The target is a YbaB/EbfC DNA-binding family protein from Nocardia.

Target sequence: MSAEMDALVANATQKLEALEAALYGLKQVRGRHTTDDGSVTVEVDSDGALVALSLAETVTSLPPAEVGQLIVWACRQAAEDAGNQRSKVVATLNESFVPPANPAGGTIGGGPDSA

Starting minibinder sequence: DSKKIKTVKITIEFKGEKIKFAIKLSASPEFYNAVLIAAAASLFPLYILGKEMGLSPEEFKKQMKEYAKEFKEELKEAFPEAEVIELEFVDEDD

Co-folded model of the target and the binder:
Amino acid sequence: MSAEMDALVANATQKLEALEAALYGLKQVRGRHTTDDGSVTVEVDSDGALVALSLAETVTSLPPAEVGQLIVWACRQAAEDAGNQRSKVVATLNESFVPPANPAGGTIGGGPDSA
Amino acid sequence: DSKKIKTVKITIEFKGEKIKFAIKLSASPEFYNAVLIAAAASLFPLYILGKEMGLSPEEFKKQMKEYAKEFKEELKEAFPEAEVIELEFVDEDD
Repeated sequence: MSAEMDALVANATQKLEALEAALYGLKQVRGRHTTDDGSVTVEVDSDGALVALSLAETVTSLPPAEVGQLIVWACRQAAEDAGNQRSKVVATLNESFVPPANPAGGTIGGGPDSA
Repeated sequence: DSKKIKTVKITIEFKGEKIKFAIKLSASPEFYNAVLIAAAASLFPLYILGKEMGLSPEEFKKQMKEYAKEFKEELKEAFPEAEVIELEFVDEDD
């Protein structure tokens, strides 16, 4: 409970602060996508749920069915962006928590990149 | 079913001006975006009509406010998965 306990408390405090920041960051994650022609901008939360939709006036020159498809596609792109942002938050937590253990991440081949 | 009331902000650019409103709804995650996309698509006839009628941005916003009551009821009828729908106009941000 001497020096070992002090180190445990300091380490735990750091990890709790990192966890709190990561949890806050995860709640603040937003994905965003603006279509190539600028007609539709979508923002989604960390669950992929729409939080903002902006329609530029150029959208009125498209058929309504195409606008619907464009919004759906934009939502998918925004959800992908949110996933990227979430991955950055998780990476920050891992840096504060534990050194990387698996360089190949998604594939356990015993070396850098399974290739 | 762990539905929560969530708010989506919709901005429509009309004659160089931004018309902003919010839709509040509660739905399961699978249907949340589908309801909102259908809602946005259902507003398109009003958008086109407002342009064809030559409405000012203020007149268009007023027209949307008048339609909002019927629109809310139509969404509730079409999407029983959405328990609460509210459409409120947001004052200018700046």

Every structure and effect described here comes from computational prediction rather than measurement.

Round 1 introduces V8I+I12M, which is expected to reduce affinity. On the binder's first strand, V8 rests against target L50 and V51, while I12 grazes target L55. The variant cannot be placed reliably on the target, so contacts do not explain the cost of these conservative substitutions. The starting design remains the running best.

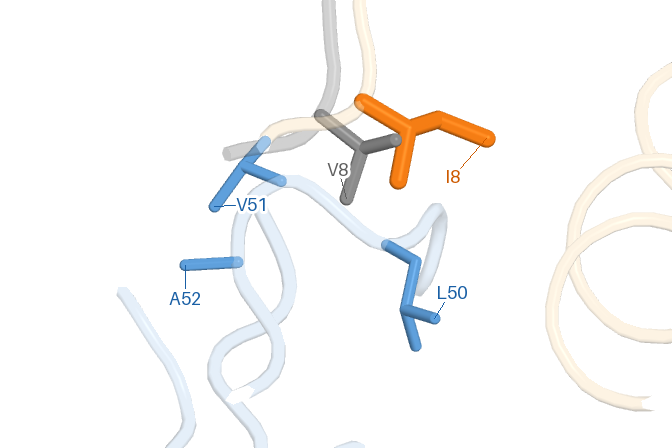
V8I beside target L50, V51 and A52, with the old side chain gray, the new one orange and target residues blue. Each close-up shows one of several predicted models, with close polar atoms joined by dashes; some don't hold up in repeat predictions, and the text doesn't count them.

With F14Y+I48K, the round 2 design is more likely to bind, by the model. Binder position 14 only brushes target E57, before and after. On the binder's first helix, I48 lies against target T60, whereas K48 lightly touches T60 and L62. Lysine may suit the neighborhood of a polar threonine, although neither substitution is tested alone. Both are carried forward.

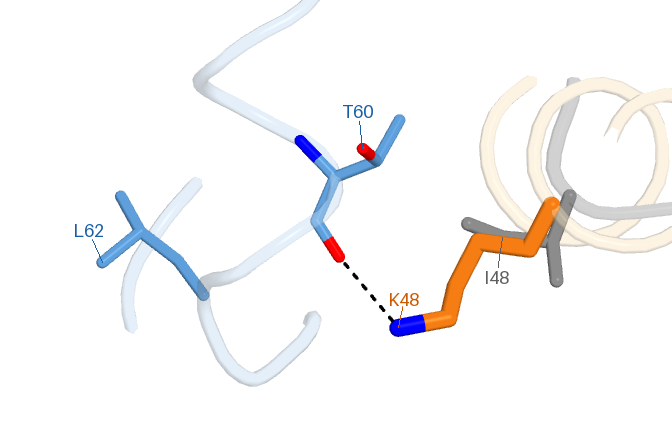
I48K with target T60 and L62.

In round 3, N33D+K51Q is expected to reduce affinity sharply. Binder N33 hydrogen-bonds to the backbone of target G48 and L50, and binder K51 to target T60, alongside E57. The variant has no dependable binding geometry and is dropped. Aspartate cannot donate hydrogen bonds as asparagine does, and glutamine removes a positive charge near an acid, so either could be responsible.

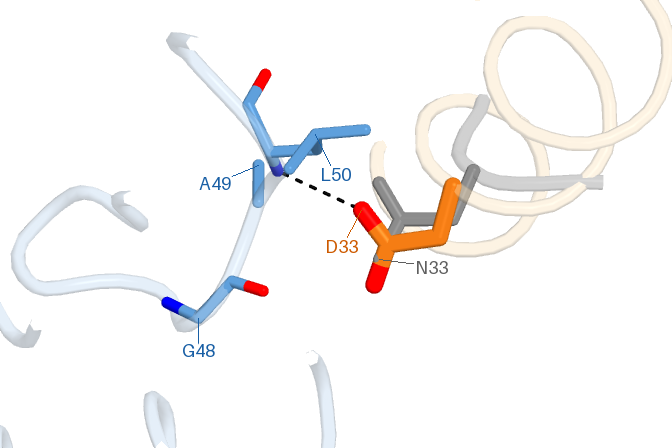
N33D with target G48, A49 and L50.

Round 4 tests K6Q+K15N, leaving the design far less likely to bind, by the model. Binder K6 forms a salt bridge with target D45 and leans on A49, while binder K15 hydrogen-bonds through its backbone to target E57. The new contacts are uncertain, but losing the charge beside the target's acidic loop is a plausible cause. Both lysines stay.

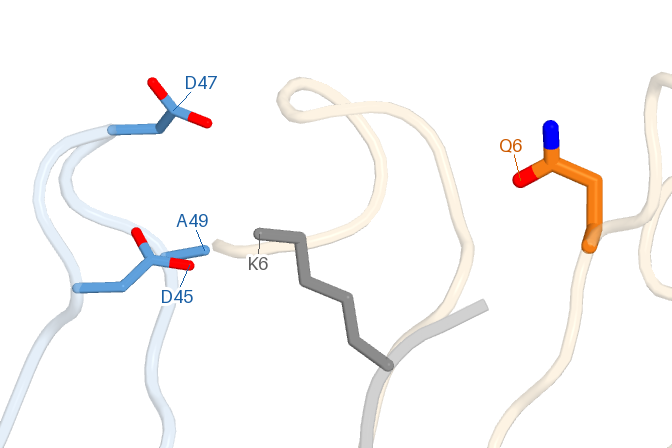
K6Q, overlaid on the earlier design's pose, with target D45, D47 and A49.

A large reduction in affinity is expected from E13Q+Y14D in round 5. Binder E13 pairs backbone to backbone with target L55, touches A56 and hydrogen-bonds to the E57 backbone. No reliable complex emerges for the variant, which is set aside. Binder D14 might repel target E57, though its effect cannot be separated from that of Q13.

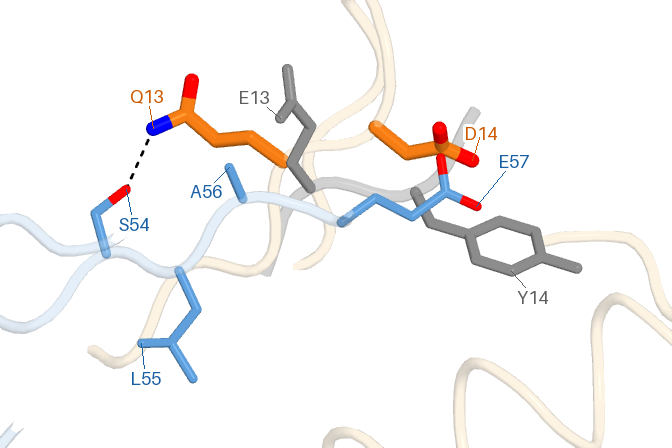
E13Q+Y14D with target S54, L55, A56 and E57.

Round 6 brings E13D+F44W, and the design is less likely to bind, by the model. The shorter D13 keeps only the backbone pairing with target L55. Binder F44 sits against target V59, T60, P64 and V67; W44 covers similar ground and adds hydrogen bonds to the V59 and L62 backbone. Its bulk may offset those bonds, but the cause is unresolved. Neither substitution is kept.

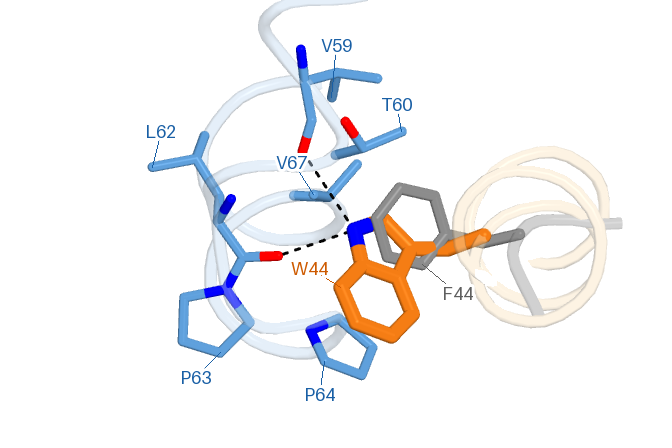
F44W with target V59, T60, L62, P63, P64 and V67.

K6I+G16T, in round 7, is expected to reduce affinity greatly. Isoleucine cannot reproduce the salt bridge from binder K6 to target D45, and threonine may restrict the binder loop where G16 skims target E57. The variant's position is uncertain, and it is discarded. Together with round 4, this suggests that the charge at binder position 6 matters, although each test includes a second substitution.

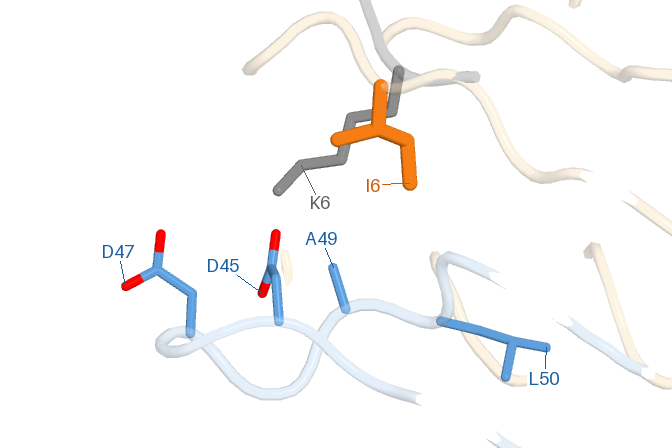
K6I with target D45, D47, A49 and L50.

In round 8, E13Y+L36H makes binding less likely, by the model. Binder Y13 retains the contacts with target L55 and A56 but not the hydrogen bond to E57. Binder H36 still meets target L50, as L36 does, though a polar ring is probably a poorer partner for that leucine. The running best is unchanged.

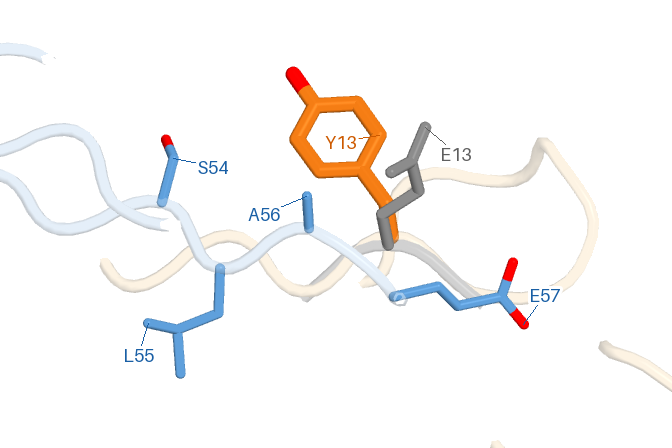
E13Y with target S54, L55, A56 and E57.

Round 9 applies T11M+E13R, with a steep expected reduction in affinity. Binder T11 lies against target S54 and forms backbone hydrogen bonds with L53 and L55, a pairing that binder E13 continues. The variant yields no trustworthy arrangement and is not retained. Branched threonine favors strand geometry, so replacing it may loosen the pairing, though arginine could also contribute.

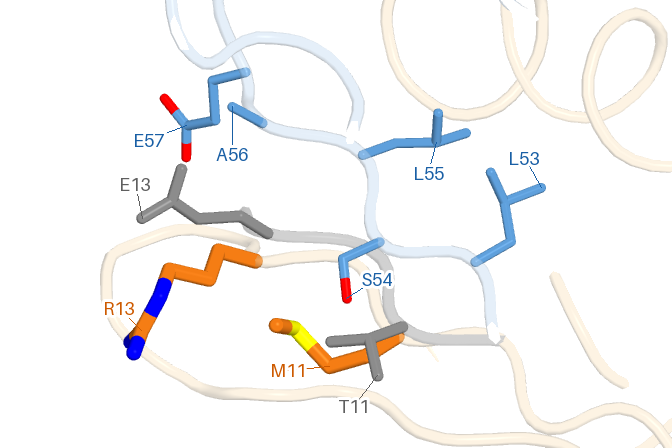
T11M+E13R with target L53, S54, L55, A56 and E57.

In round 10, E13R+F44V is expected to enhance affinity. Binder R13 keeps the backbone pairing with target L55 while giving up the A56 and E57 contacts, which therefore appear dispensable. The smaller V44 retains only target V67, and binder Y47 gains contacts with target L55 and A56. Less bulk may let the helix settle differently, although two contacts elsewhere are lost and neither substitution is isolated. Both join the running best, and the tolerance of R13 here casts suspicion on T11M in round 9.

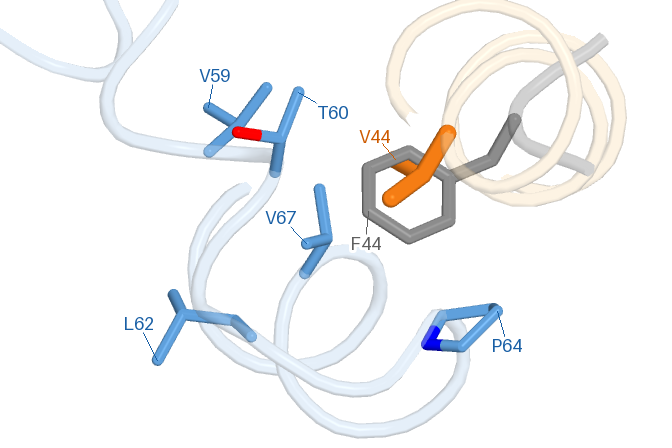
F44V with target V59, T60, L62, P64 and V67.

P45E+Y47M follows in round 11 and makes the design more likely to bind, by the model. Binder position 45 touches target P64 with either side chain. Binder Y47 spans target L55, A56, E57, V59 and T60, whereas M47 meets just V59 and T60. On the binder strand, K6 gains a salt bridge to target D47, V8 reaches A52 and I12 closes against L55. Removing a helical proline and exchanging a rigid ring for a flexible chain may together improve the overall fit. The pair is carried forward.

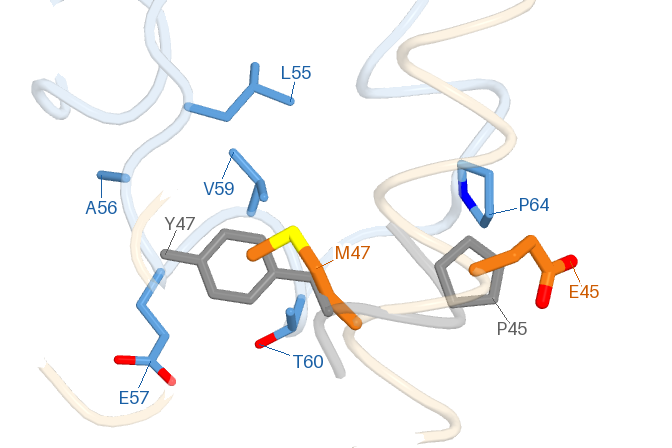
P45E+Y47M with target L55, A56, E57, V59, T60 and P64.

Round 12 tries K9E+A41M, with little change in expected affinity. Binder position 9 bonds to target V51 and L53 through its backbone, which probably explains why the contacts survive charge reversal. Binder M41 keeps alanine's contact with target P64 and adds G68, without evident benefit. The running best stands.

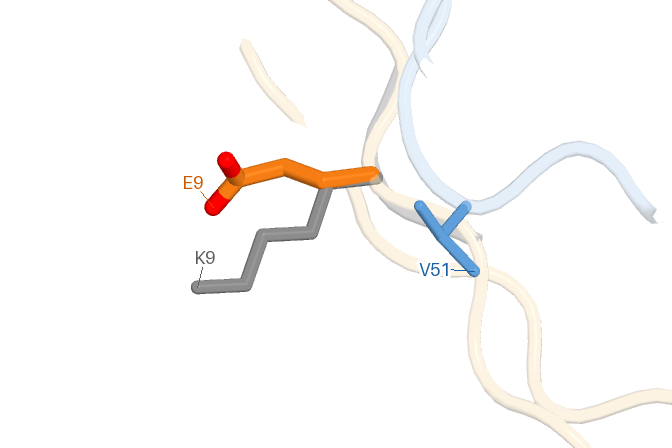
K9E with target V51.

In round 13, I12M+I37L is expected to reduce affinity. Binder position 12 still touches target L55, and position 37 still meets target G68, I71 and V72. Elsewhere, binder I10 gains target L53, but binder V8, G16 and N33 lose contacts with target A52, E57 and L50, respectively. Altered side-chain shape may shift the fit, and the pair is rejected. I12M also features in the round 1 decline but is never tested alone.

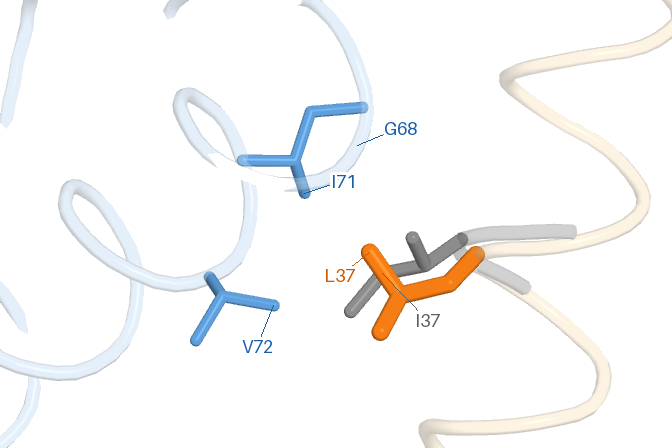
I37L with target G68, I71 and V72.

After K9E+D94N in round 14, the design is about as likely to bind, by the model. Binder E9 again preserves the backbone bonds to target V51 and L53, and binder position 94 makes no persistent contact in either form. Neither substitution is adopted.

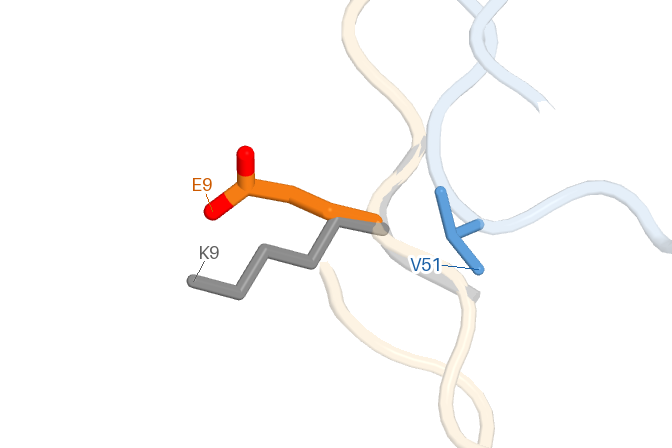
K9E beside target V51.

Round 15 makes S42K+K65R, leaving expected affinity essentially level. These positions, on the binder's first and second helices, have no stable contact with the target before or after, which fits the neutral result. The running best stays as it is.

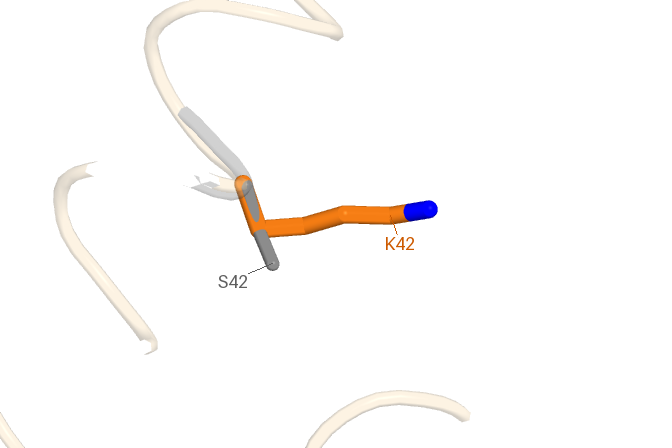
S42K, with no target residue near enough to be drawn.

With R13P+A41I in round 16, expected affinity is about the same. Proline lacks a backbone amide hydrogen, and binder P13 trades the pairing with target L55 for close contact with L55, A56 and E57. Binder I41 adds target G68 to its P64 contact, while binder K15 and G16 lose their hydrogen bonds to target E57 and binder M47 leaves V59. Gains and losses may cancel, and the pair is not kept.

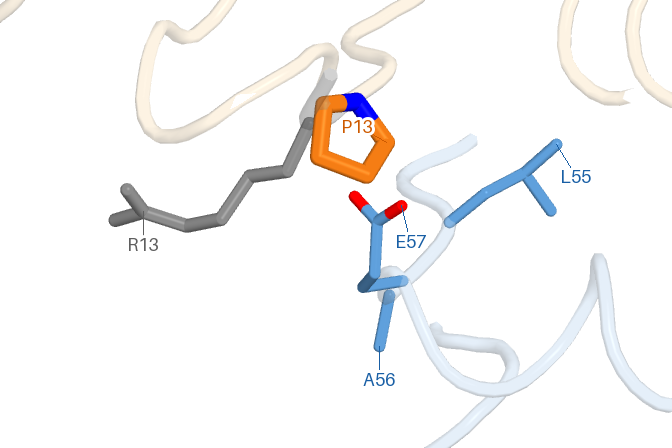
R13P with target L55, A56 and E57.

The overall best is the round 11 design, carrying E13R+F14Y+F44V+P45E+Y47M+I48K. Its interface is confidently predicted, and it is far more likely to bind, by the model, than the starting design.

Final sequence: DSKKIKTVKITIRYKGEKIKFAIKLSASPEFYNAVLIAAAASLVELMKLGKEMGLSPEEFKKQMKEYAKEFKEELKEAFPEAEVIELEFVDEDD

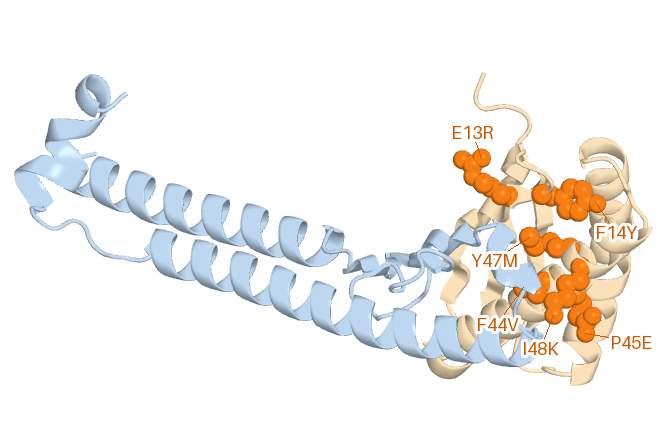
The whole final complex, with the target pale blue, the binder pale orange and side chains that differ from the start as orange spheres.

The predictions favor a binder strand whose backbone, at positions 9, 11 and 13, pairs with target V51, L53 and L55. Binder positions 9 and 13 accept quite different side chains, whereas branched V8, T11 and I12 appear best retained. At one end, positively charged binder K6 faces target D45 and D47; at the other, the backbone of binder K15 and G16 meets target E57.

Along the binder helix, the predictions favor the N33 amide against the backbone of target G48 and L50, nonpolar L36 against L50, and I37 against G68, I71 and V72. Nonaromatic, hydrophobic V44 and M47 cover target V59, T60 and V67, with binder E45 replacing proline and binder K48 and K51 lying near target T60 and, for K51, E57.

Because all substitutions come in pairs, individual preferences remain inferences. They argue against removing the charge at binder position 6 or 51, placing an acid at 14 or 33, making 36 polar, enlarging 44, or putting methionine at 11 or 12. Extra bulk at 41 and substitutions outside the interface bring no predicted gain.